Nanobody variants against the ParE protein

The starting design is a nanobody that lies across a strand and the neighboring helices of ParE, a plasmid stabilization system protein from Bacillota.

Target sequence: MEYKIRFTPIAQGDMDDVWDEVFEASKNKEKTKNYVQEFIKEIIKKKEFPKSGIKIEYDGVFTGIYSVNYKAYKAFYRINEEYVEVLRILHSKQDYMKFIFSDEK

Starting nanobody, numbered sequentially like the target: EVQLVESGGGLVQPGGSLRLSCTASGMINVFYIIGWYRQAPGNQRELAATINFIRDIDYADSVKGRFTISRDKNTVYLQMNSLKPEDTAVYYCHLGLDDDPDDSTPYWGQGTQVTVSS

A model of the two together, with the target as the first chain:
Amino acid sequence: MEYKIRFTPIAQGDMDDVWDEVFEASKNKEKTKNYVQEFIKEIIKKKEFPKSGIKIEYDGVFTGIYSVNYKAYKAFYRINEEYVEVLRILHSKQDYMKFIFSDEK
Amino acid sequence: EVQLVESGGGLVQPGGSLRLSCTASGMINVFYIIGWYRQAPGNQRELAATINFIRDIDYADSVKGRFTISRDKNTVYLQMNSLKPEDTAVYYCHLGLDDDPDDSTPYWGQGTQVTVSS
């Protein structure tokens, strides 16, 4: 069974931030569109094999969260019966533990 | 399940301005197209403006230069300037899907009336 991909409201905002950051760095709308499209394609690949992502561990224990990488960014997702749920999209240099487990976001 | 909540319609004089908003709730497909269709009495519902997930915008010819669609997170805005009597219609927010056969039918808002009359 193929999973559906869904983005939380926070993850939708994170993708908008990716757009803005890539556009600011490139000053090129076409490059920005291609960057975001390719990132989304990498996320969409998880529809068939959602457990193929990188397992996120805390103190050696699997958190239940997976990630998929594209260039400077990581998308963090959880798997339930029907959905691959994208929770956050963060720059690779960010401390993702603060963002993933924070009630503030 | 996705819900669309519209606001911003009303009565305005010719040459006036209105700003419609539409907020999408729930988890959405990443390949969305969202925007506005309008329907005047006795007419078919027609596209006014749409914006997709990579910020490609499409306008009906009849509104180009007067209407501006924009998006901030899960809210889509339609800025309507230089309004004419022929812009009088019910405006419907619409969330469509570009490329996902597993999603159900497209979503429509309840509609908001825009009336341009002296």

In CDR1, M27, I28, V30 and F31 cover a patch that includes target R6, F7, Q12, I40 and I44. In CDR2, F53 meets target I40, and I54 meets target K33 and Q37. Binder R55 lies against target W19 and forms salt bridges with target D16 and D20, while binder D56 pairs with target K33. Framework R71 also reaches target D16, and CDR3's D100 and D103 pair with target K47 and R6, respectively.

All structures and outcomes here are a model's predictions, not laboratory measurements. Each variant is made by swaps in the reference, the best nanobody so far, and compared with it.

1. What happens with F to L at position 53 and R to N at position 55, both in CDR2? Predicted binding is reduced. The variant cannot be placed reliably, so its contacts are unknown. Asparagine is short and neutral, a doubtful substitute for arginine beside target D16 and D20, but losing the ring next to target I40 could also contribute.

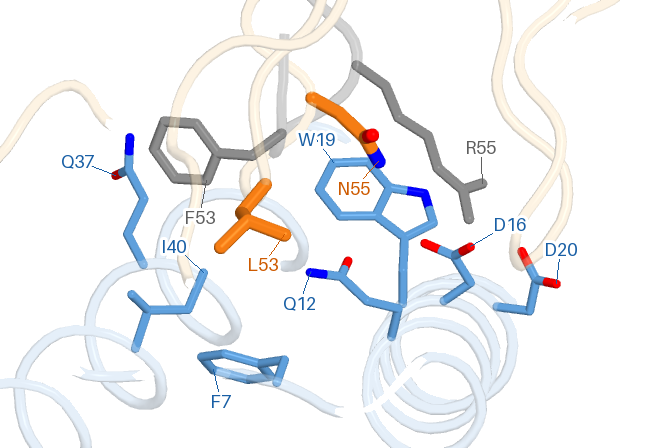
The swaps F to L at 53 and R to N at 55 near target D16, W19, D20 and I40, with old side chains gray, new ones orange and target residues blue. These views use one predicted model apiece and draw its polar contacts as dashes; some don't hold up in repeat predictions, and the text doesn't count them.

2. How does CDR2 respond to R to Y at position 55 with D to S at position 56? This is a poorer predicted binder, again without a dependable structure. The swaps remove the charges that paired with target D16, D20 and K33, a plausible cause, though their separate effects are unknown.

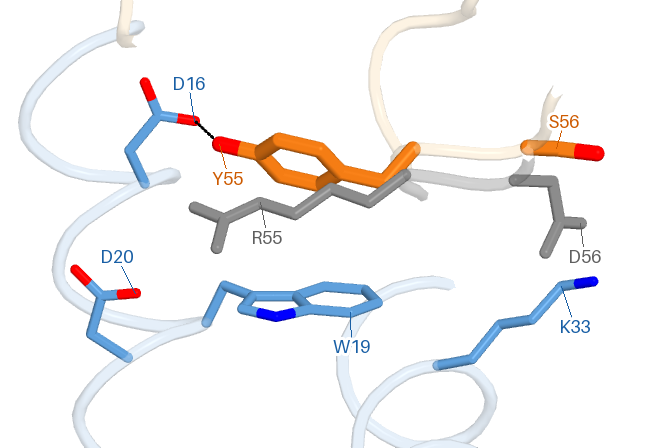
The swaps R to Y at 55 and D to S at 56, with target D16, W19, D20 and K33.

3. What follows from N to S at position 29 and V to T at position 30, in CDR1? Predicted binding is essentially unchanged. Binder S29 only grazes target I5 and R6, as asparagine did. The more polar T30 keeps target F7 but loses target I40, apparently at little cost.

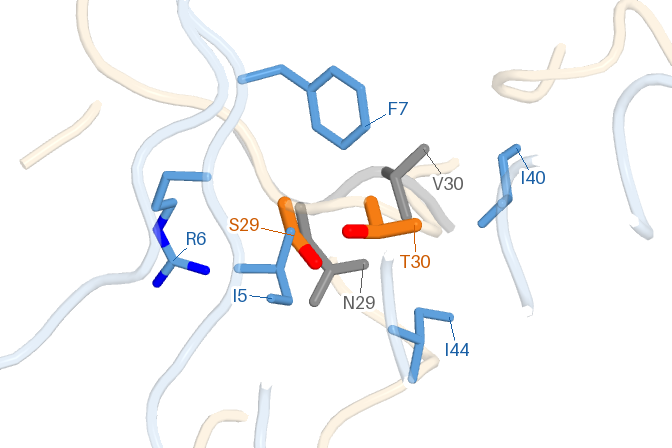
The swaps N to S at 29 and V to T at 30, with target I5, R6, F7 and I40.

4. What is the effect of D to S at position 103, in CDR3? The variant ranks about level with the reference. The salt bridge to target R6 disappears, as does binder D100's to target K47, while binder K73 gains a hydrogen bond with target D16 and binder D102 no longer sits near the like-charged target E2. The lost bridges seem dispensable or compensated.

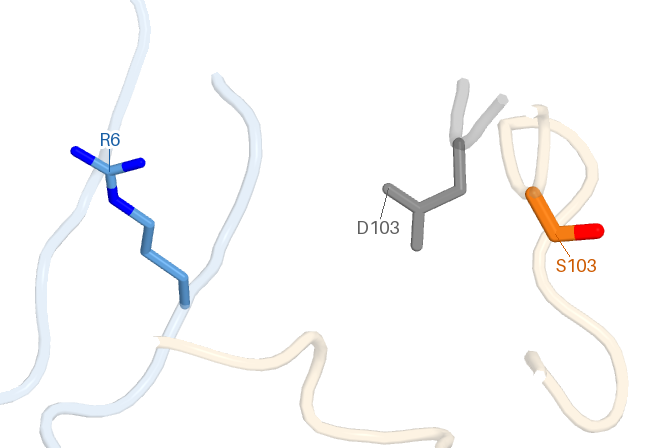
The swap D to S at 103, with target R6.

5. Where does M to E at position 27, with R to Y at position 55, leave the design? It ranks lower, and its placement is uncertain. Glutamate could be repelled by target E85, which methionine touched, and tyrosine cannot form salt bridges with target D16 and D20. The loss of binder R55, shared with variants 1 and 2, is the stronger suspect.

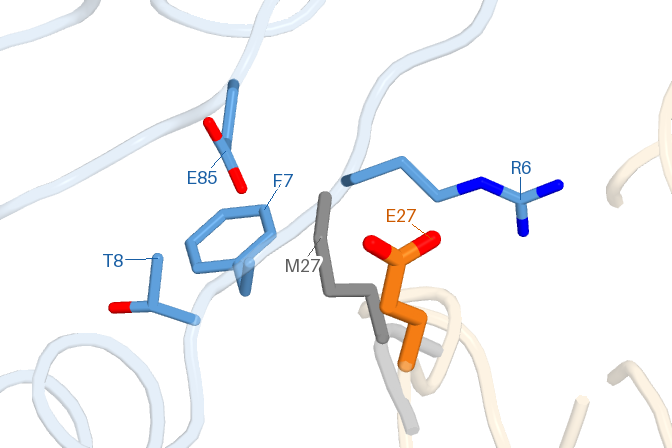
The swap M to E at 27, with target R6, F7, T8 and E85.

6. What comes of F to Y at position 53 and I to L at position 54? Predicted binding is improved, and both swaps enter the reference. Binder Y53 still meets target I40, L54 still meets target K33 and Q37, and binder D100 loses its bridge to target K47. These contacts do not explain the gain; a subtly better fit of either side chain is possible.

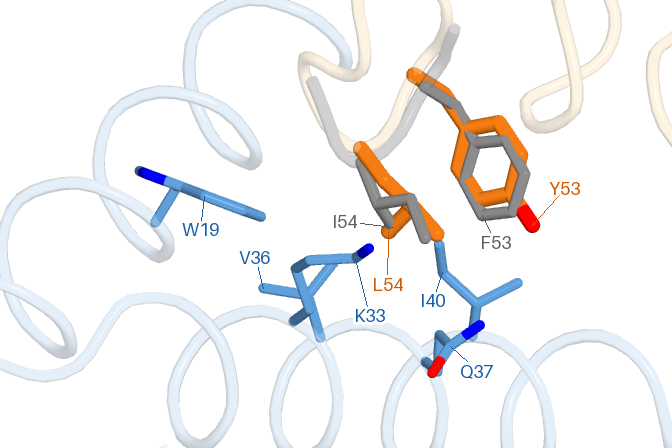
The swaps F to Y at 53 and I to L at 54, with target K33, V36, Q37 and I40.

7. Does D to E at position 99, in CDR3, make a difference? Predicted binding stays about the same. Glutamate keeps the charge and adds length, but neither residue makes lasting contact with ParE.

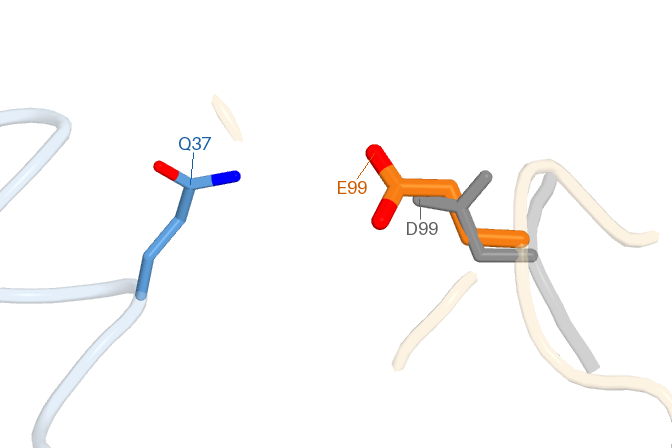
The swap D to E at 99, with target Q37.

8. How does CDR1 take M to N at position 27 and V to I at position 30? The ranking hardly moves. Binder N27 stays against target R6, gives up target F7 and Y83, and hydrogen-bonds to target E85, perhaps trading nonpolar contact for polar. Binder I30 meets target F7 and I40 as valine did, and binder D103 loses its bridge to target R6.

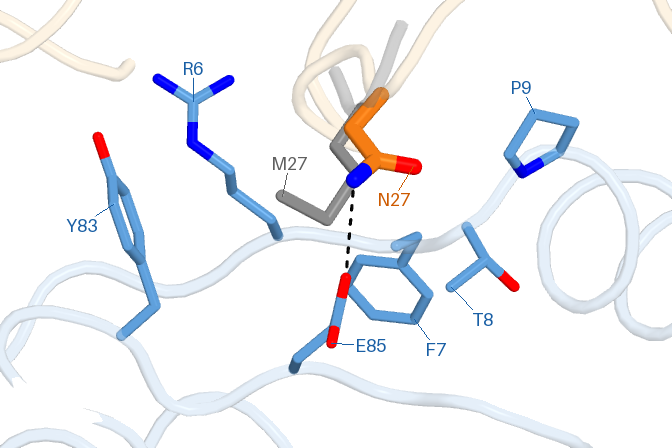
The swap M to N at 27, with target R6, F7, Y83 and E85.

9. What does I to T at position 28, in CDR1, do? It is predicted to strengthen binding, and joins the reference. The smaller, more polar threonine keeps the backbone-to-backbone hydrogen bond with target F7 but no longer presses against target Q12. Binder M27 leaves target R6, F7 and E85, and its backbone hydrogen-bonds to that glutamine. Binder V30 also reaches target Q12, and binder F31 reaches target F7. Removing bulk seems to let the loop settle more favorably.

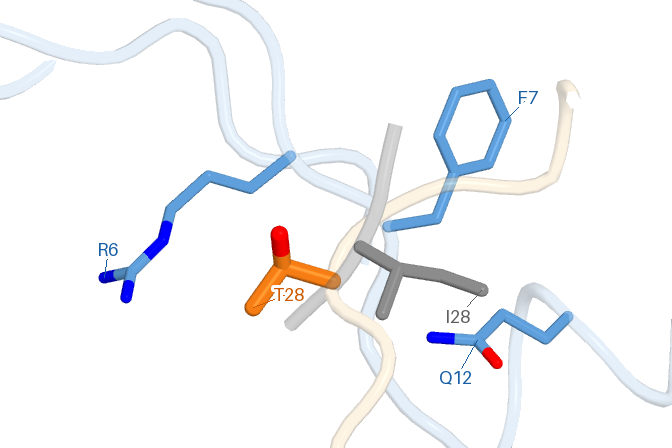
The swap I to T at 28, with target R6, F7 and Q12.

10. What results from R to Y at position 55 with D to A at position 56? Predicted binding is sharply reduced. Binder Y55 still lies against target W19, but the salt bridges to target D16 and D20 and the hydrogen bond with target K29 are gone. Binder A56 loses target K33, and binder D102 leaves target K4 and I5. A ring against the tryptophan apparently cannot replace this pair's charge complementarity.

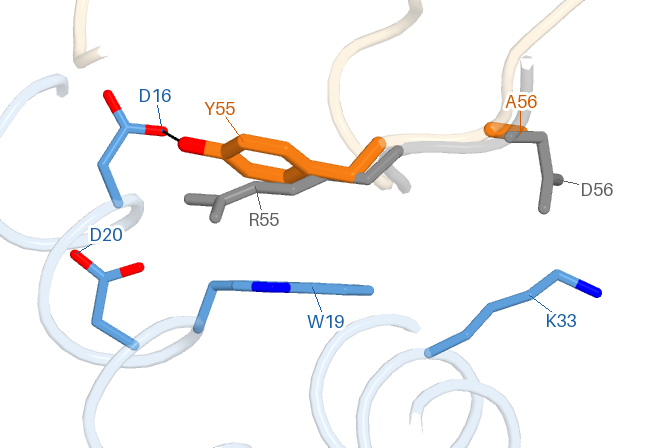
The swaps R to Y at 55 and D to A at 56, with target D16, W19, D20 and K33.

11. How does F to I at position 31, in CDR1, fare alongside D to S at position 100, in CDR3? The variant is a better predicted binder and becomes the reference. Binder I31 keeps target I40 while giving up target F7 and I44, and binder V30 now reaches target I40 too. Position 100 holds no consistent contact either way, and binder D102 loses target K4, I5 and K47. A smaller hydrophobic residue may let CDR1 fit better, but neither swap is tested alone.

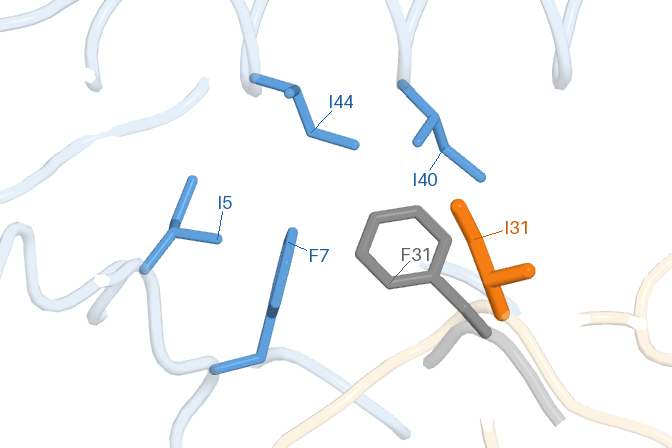
The swap F to I at 31, with target I5, F7, I40 and I44.

12. What about T to L at position 28 and L to F at position 54? The variant ranks much lower. Binder L28 trades target R6 for Q12, displacing binder M27 and V30 from that glutamine and largely undoing the rearrangement in variant 9. Binder F54 adds target I40 to its contacts with K33, V36 and Q37, while binder R55 loses its hydrogen bond to the target D16 backbone. Extra bulk at either position may be responsible.

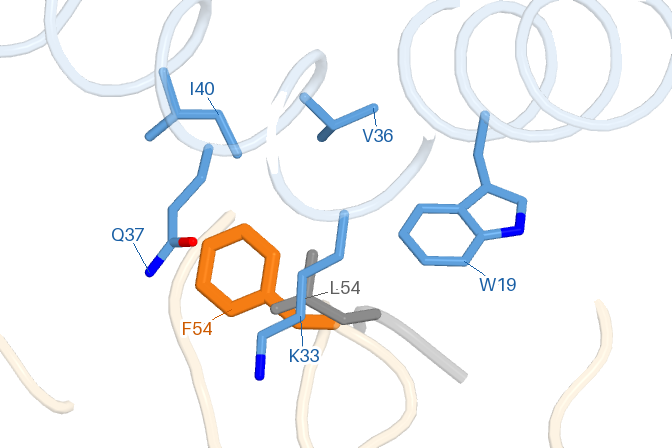
The swap L to F at 54, with target K33, V36, Q37 and I40.

13. What is the outcome of N to L at position 29 and V to P at position 30? Predicted binding is about unchanged. Binder L29 gains nonpolar contact with target I5 and F7, whereas P30 keeps target F7 but loses Q12 and I40. Binder K73 gains a hydrogen bond to the target G13 backbone, while binder R55 and D56 loosen their contacts with target D16 and K33. Gains and losses may cancel.

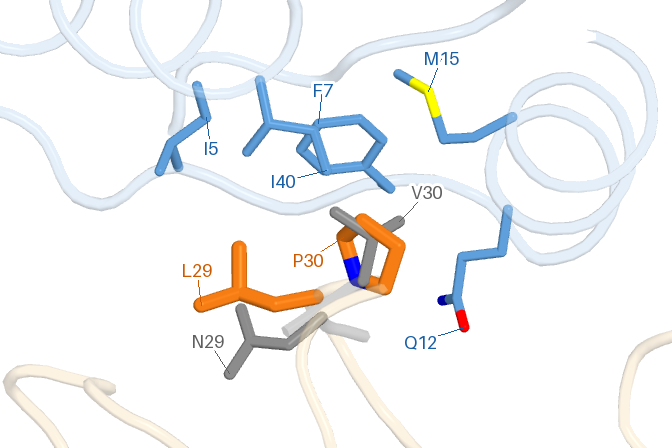
The swaps N to L at 29 and V to P at 30, with target I5, F7, Q12 and I40.

14. How does D to E at position 99 behave in the current reference? It ranks about the same. As in variant 7, neither acidic side chain finds a regular partner on ParE.

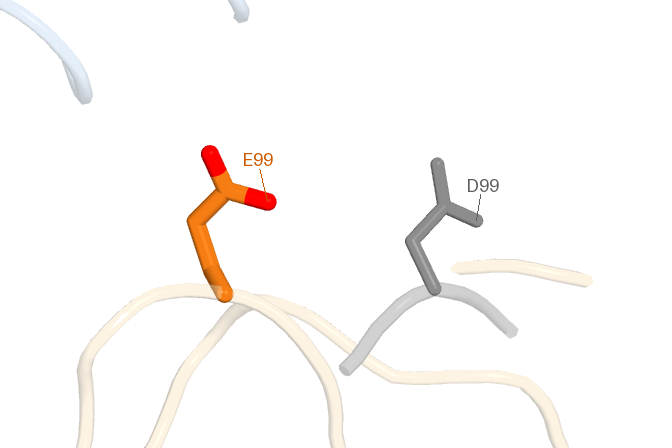
The swap D to E at 99, with the old binder laid onto the new pose and no target residue close enough to draw.

15. And G to K at position 96 together with D to E at position 99? This is a comparable predicted binder. Lysine adds length and positive charge to CDR3, but neither position engages the target consistently before or after, which probably explains the tolerance.

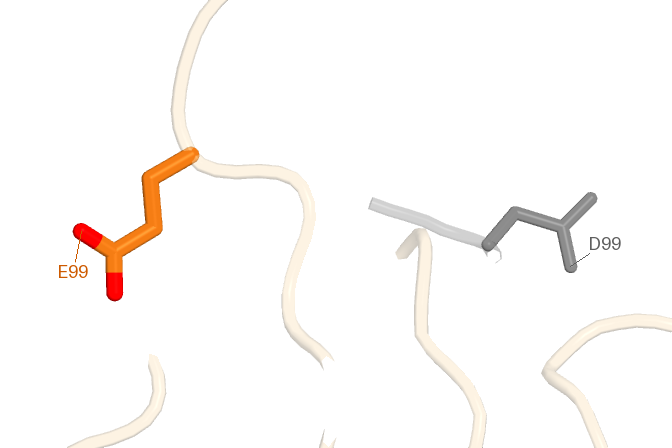
The swap D to E at 99 in this variant, with the old binder overlaid on the new pose and no target residue near enough to show.

16. What do N to Q at position 29 and Y to H at position 53 bring? Predicted binding shows no clear change. Binder Q29 remains peripheral, just brushing target Q12. Binder H53 touches target I40 more lightly than tyrosine did, so a smaller, more polar ring seems acceptable here.

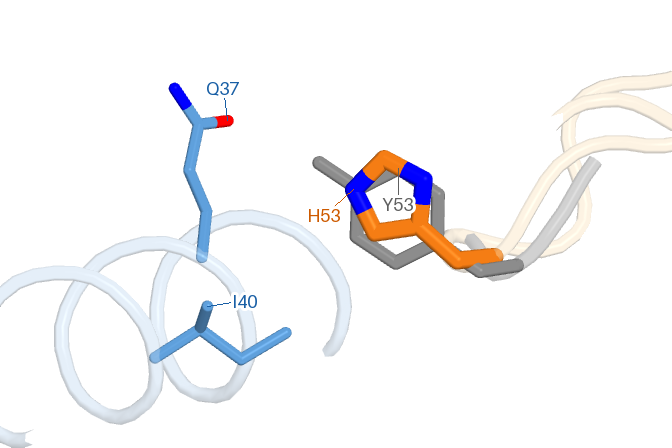
The swap Y to H at 53, with target Q37 and I40.

17. How do Y to I at position 32, in CDR1, and Y to R at position 53 play out? They are predicted to weaken binding greatly. Binder I32 loses tyrosine's faint contact with target D16. Binder R53 leaves target I40 for a salt bridge with target D16 and a hydrogen bond to the target Q12 backbone. Binder V30 shifts from target Q12 to M15, and binder R55 loses its hydrogen bond to the target D16 backbone. The new arginine may crowd an aspartate already served by binder R55 and R71, although losing the ring at 32 could also matter.

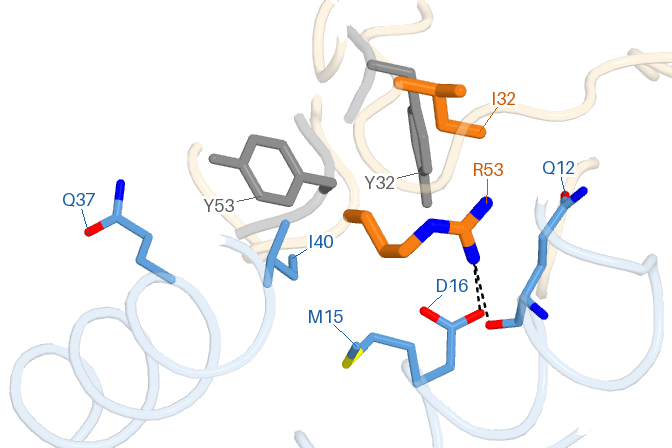
The swaps Y to I at 32 and Y to R at 53, with target Q12, M15, D16 and I40.

18. What happens with Y to W at position 32? Predicted binding is essentially unchanged. Tryptophan loses the faint contact with target D16, suggesting that it contributes little. Since both residues are aromatic, the need for a ring here remains open.

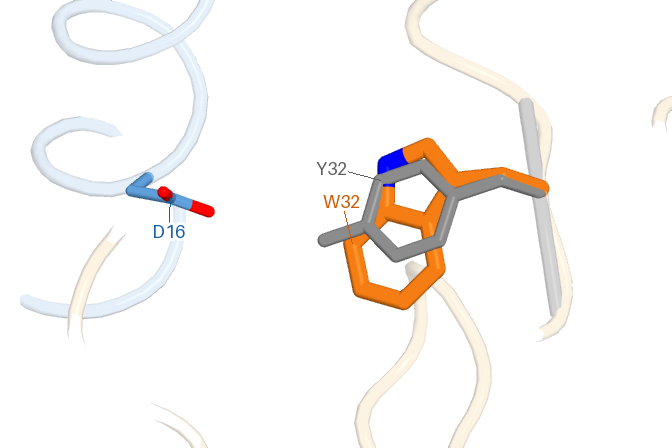
The swap Y to W at 32, with target D16.

The best design overall is variant 11, which ranks far higher than the start and has a confidently predicted interface. It carries I to T at 28, F to I at 31, F to Y at 53, I to L at 54 and D to S at 100.

Final nanobody: EVQLVESGGGLVQPGGSLRLSCTASGMTNVIYIIGWYRQAPGNQRELAATINYLRDIDYADSVKGRFTISRDKNTVYLQMNSLKPEDTAVYYCHLGLDDSPDDSTPYWGQGTQVTVSS

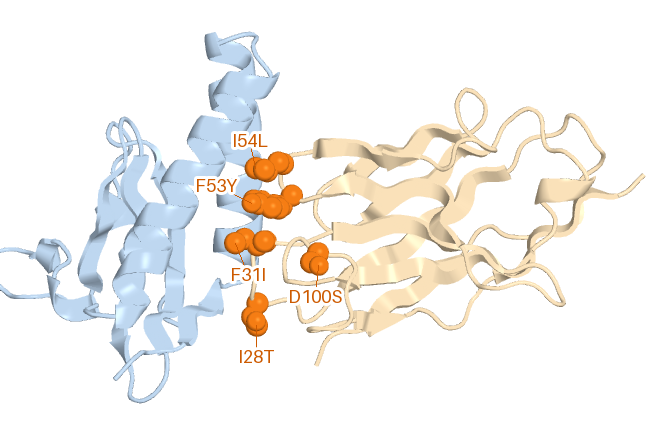
The final complex, with ParE pale blue, the nanobody pale orange and side chains that differ from the start as orange spheres.

The predictions favor an interface carried by CDR1 and CDR2. In CDR1, they favor small, polar threonine at 28, its backbone bonded to target F7 and room left for the loop to meet target Q12. Modest hydrophobic side chains at 30 and 31 cover target I40, though 30 accepts several substitutes. Positions 27 and 29 and the tested CDR3 sites show some latitude.

In CDR2, the predictions favor a ring at 53 beside target I40 and leucine at 54 against target K33, V36 and Q37. Arginine at 55 matches target D16, W19 and D20, with framework R71 also at that aspartate, and aspartate at 56 matches target K33. Every variant lacking binder R55 ranks lower, although each carries another swap. The predictions thus argue against removing those charges, adding bulk at 28 and 54 together, or replacing the rings at 32 and 53 with isoleucine and arginine, even when such swaps create new contacts.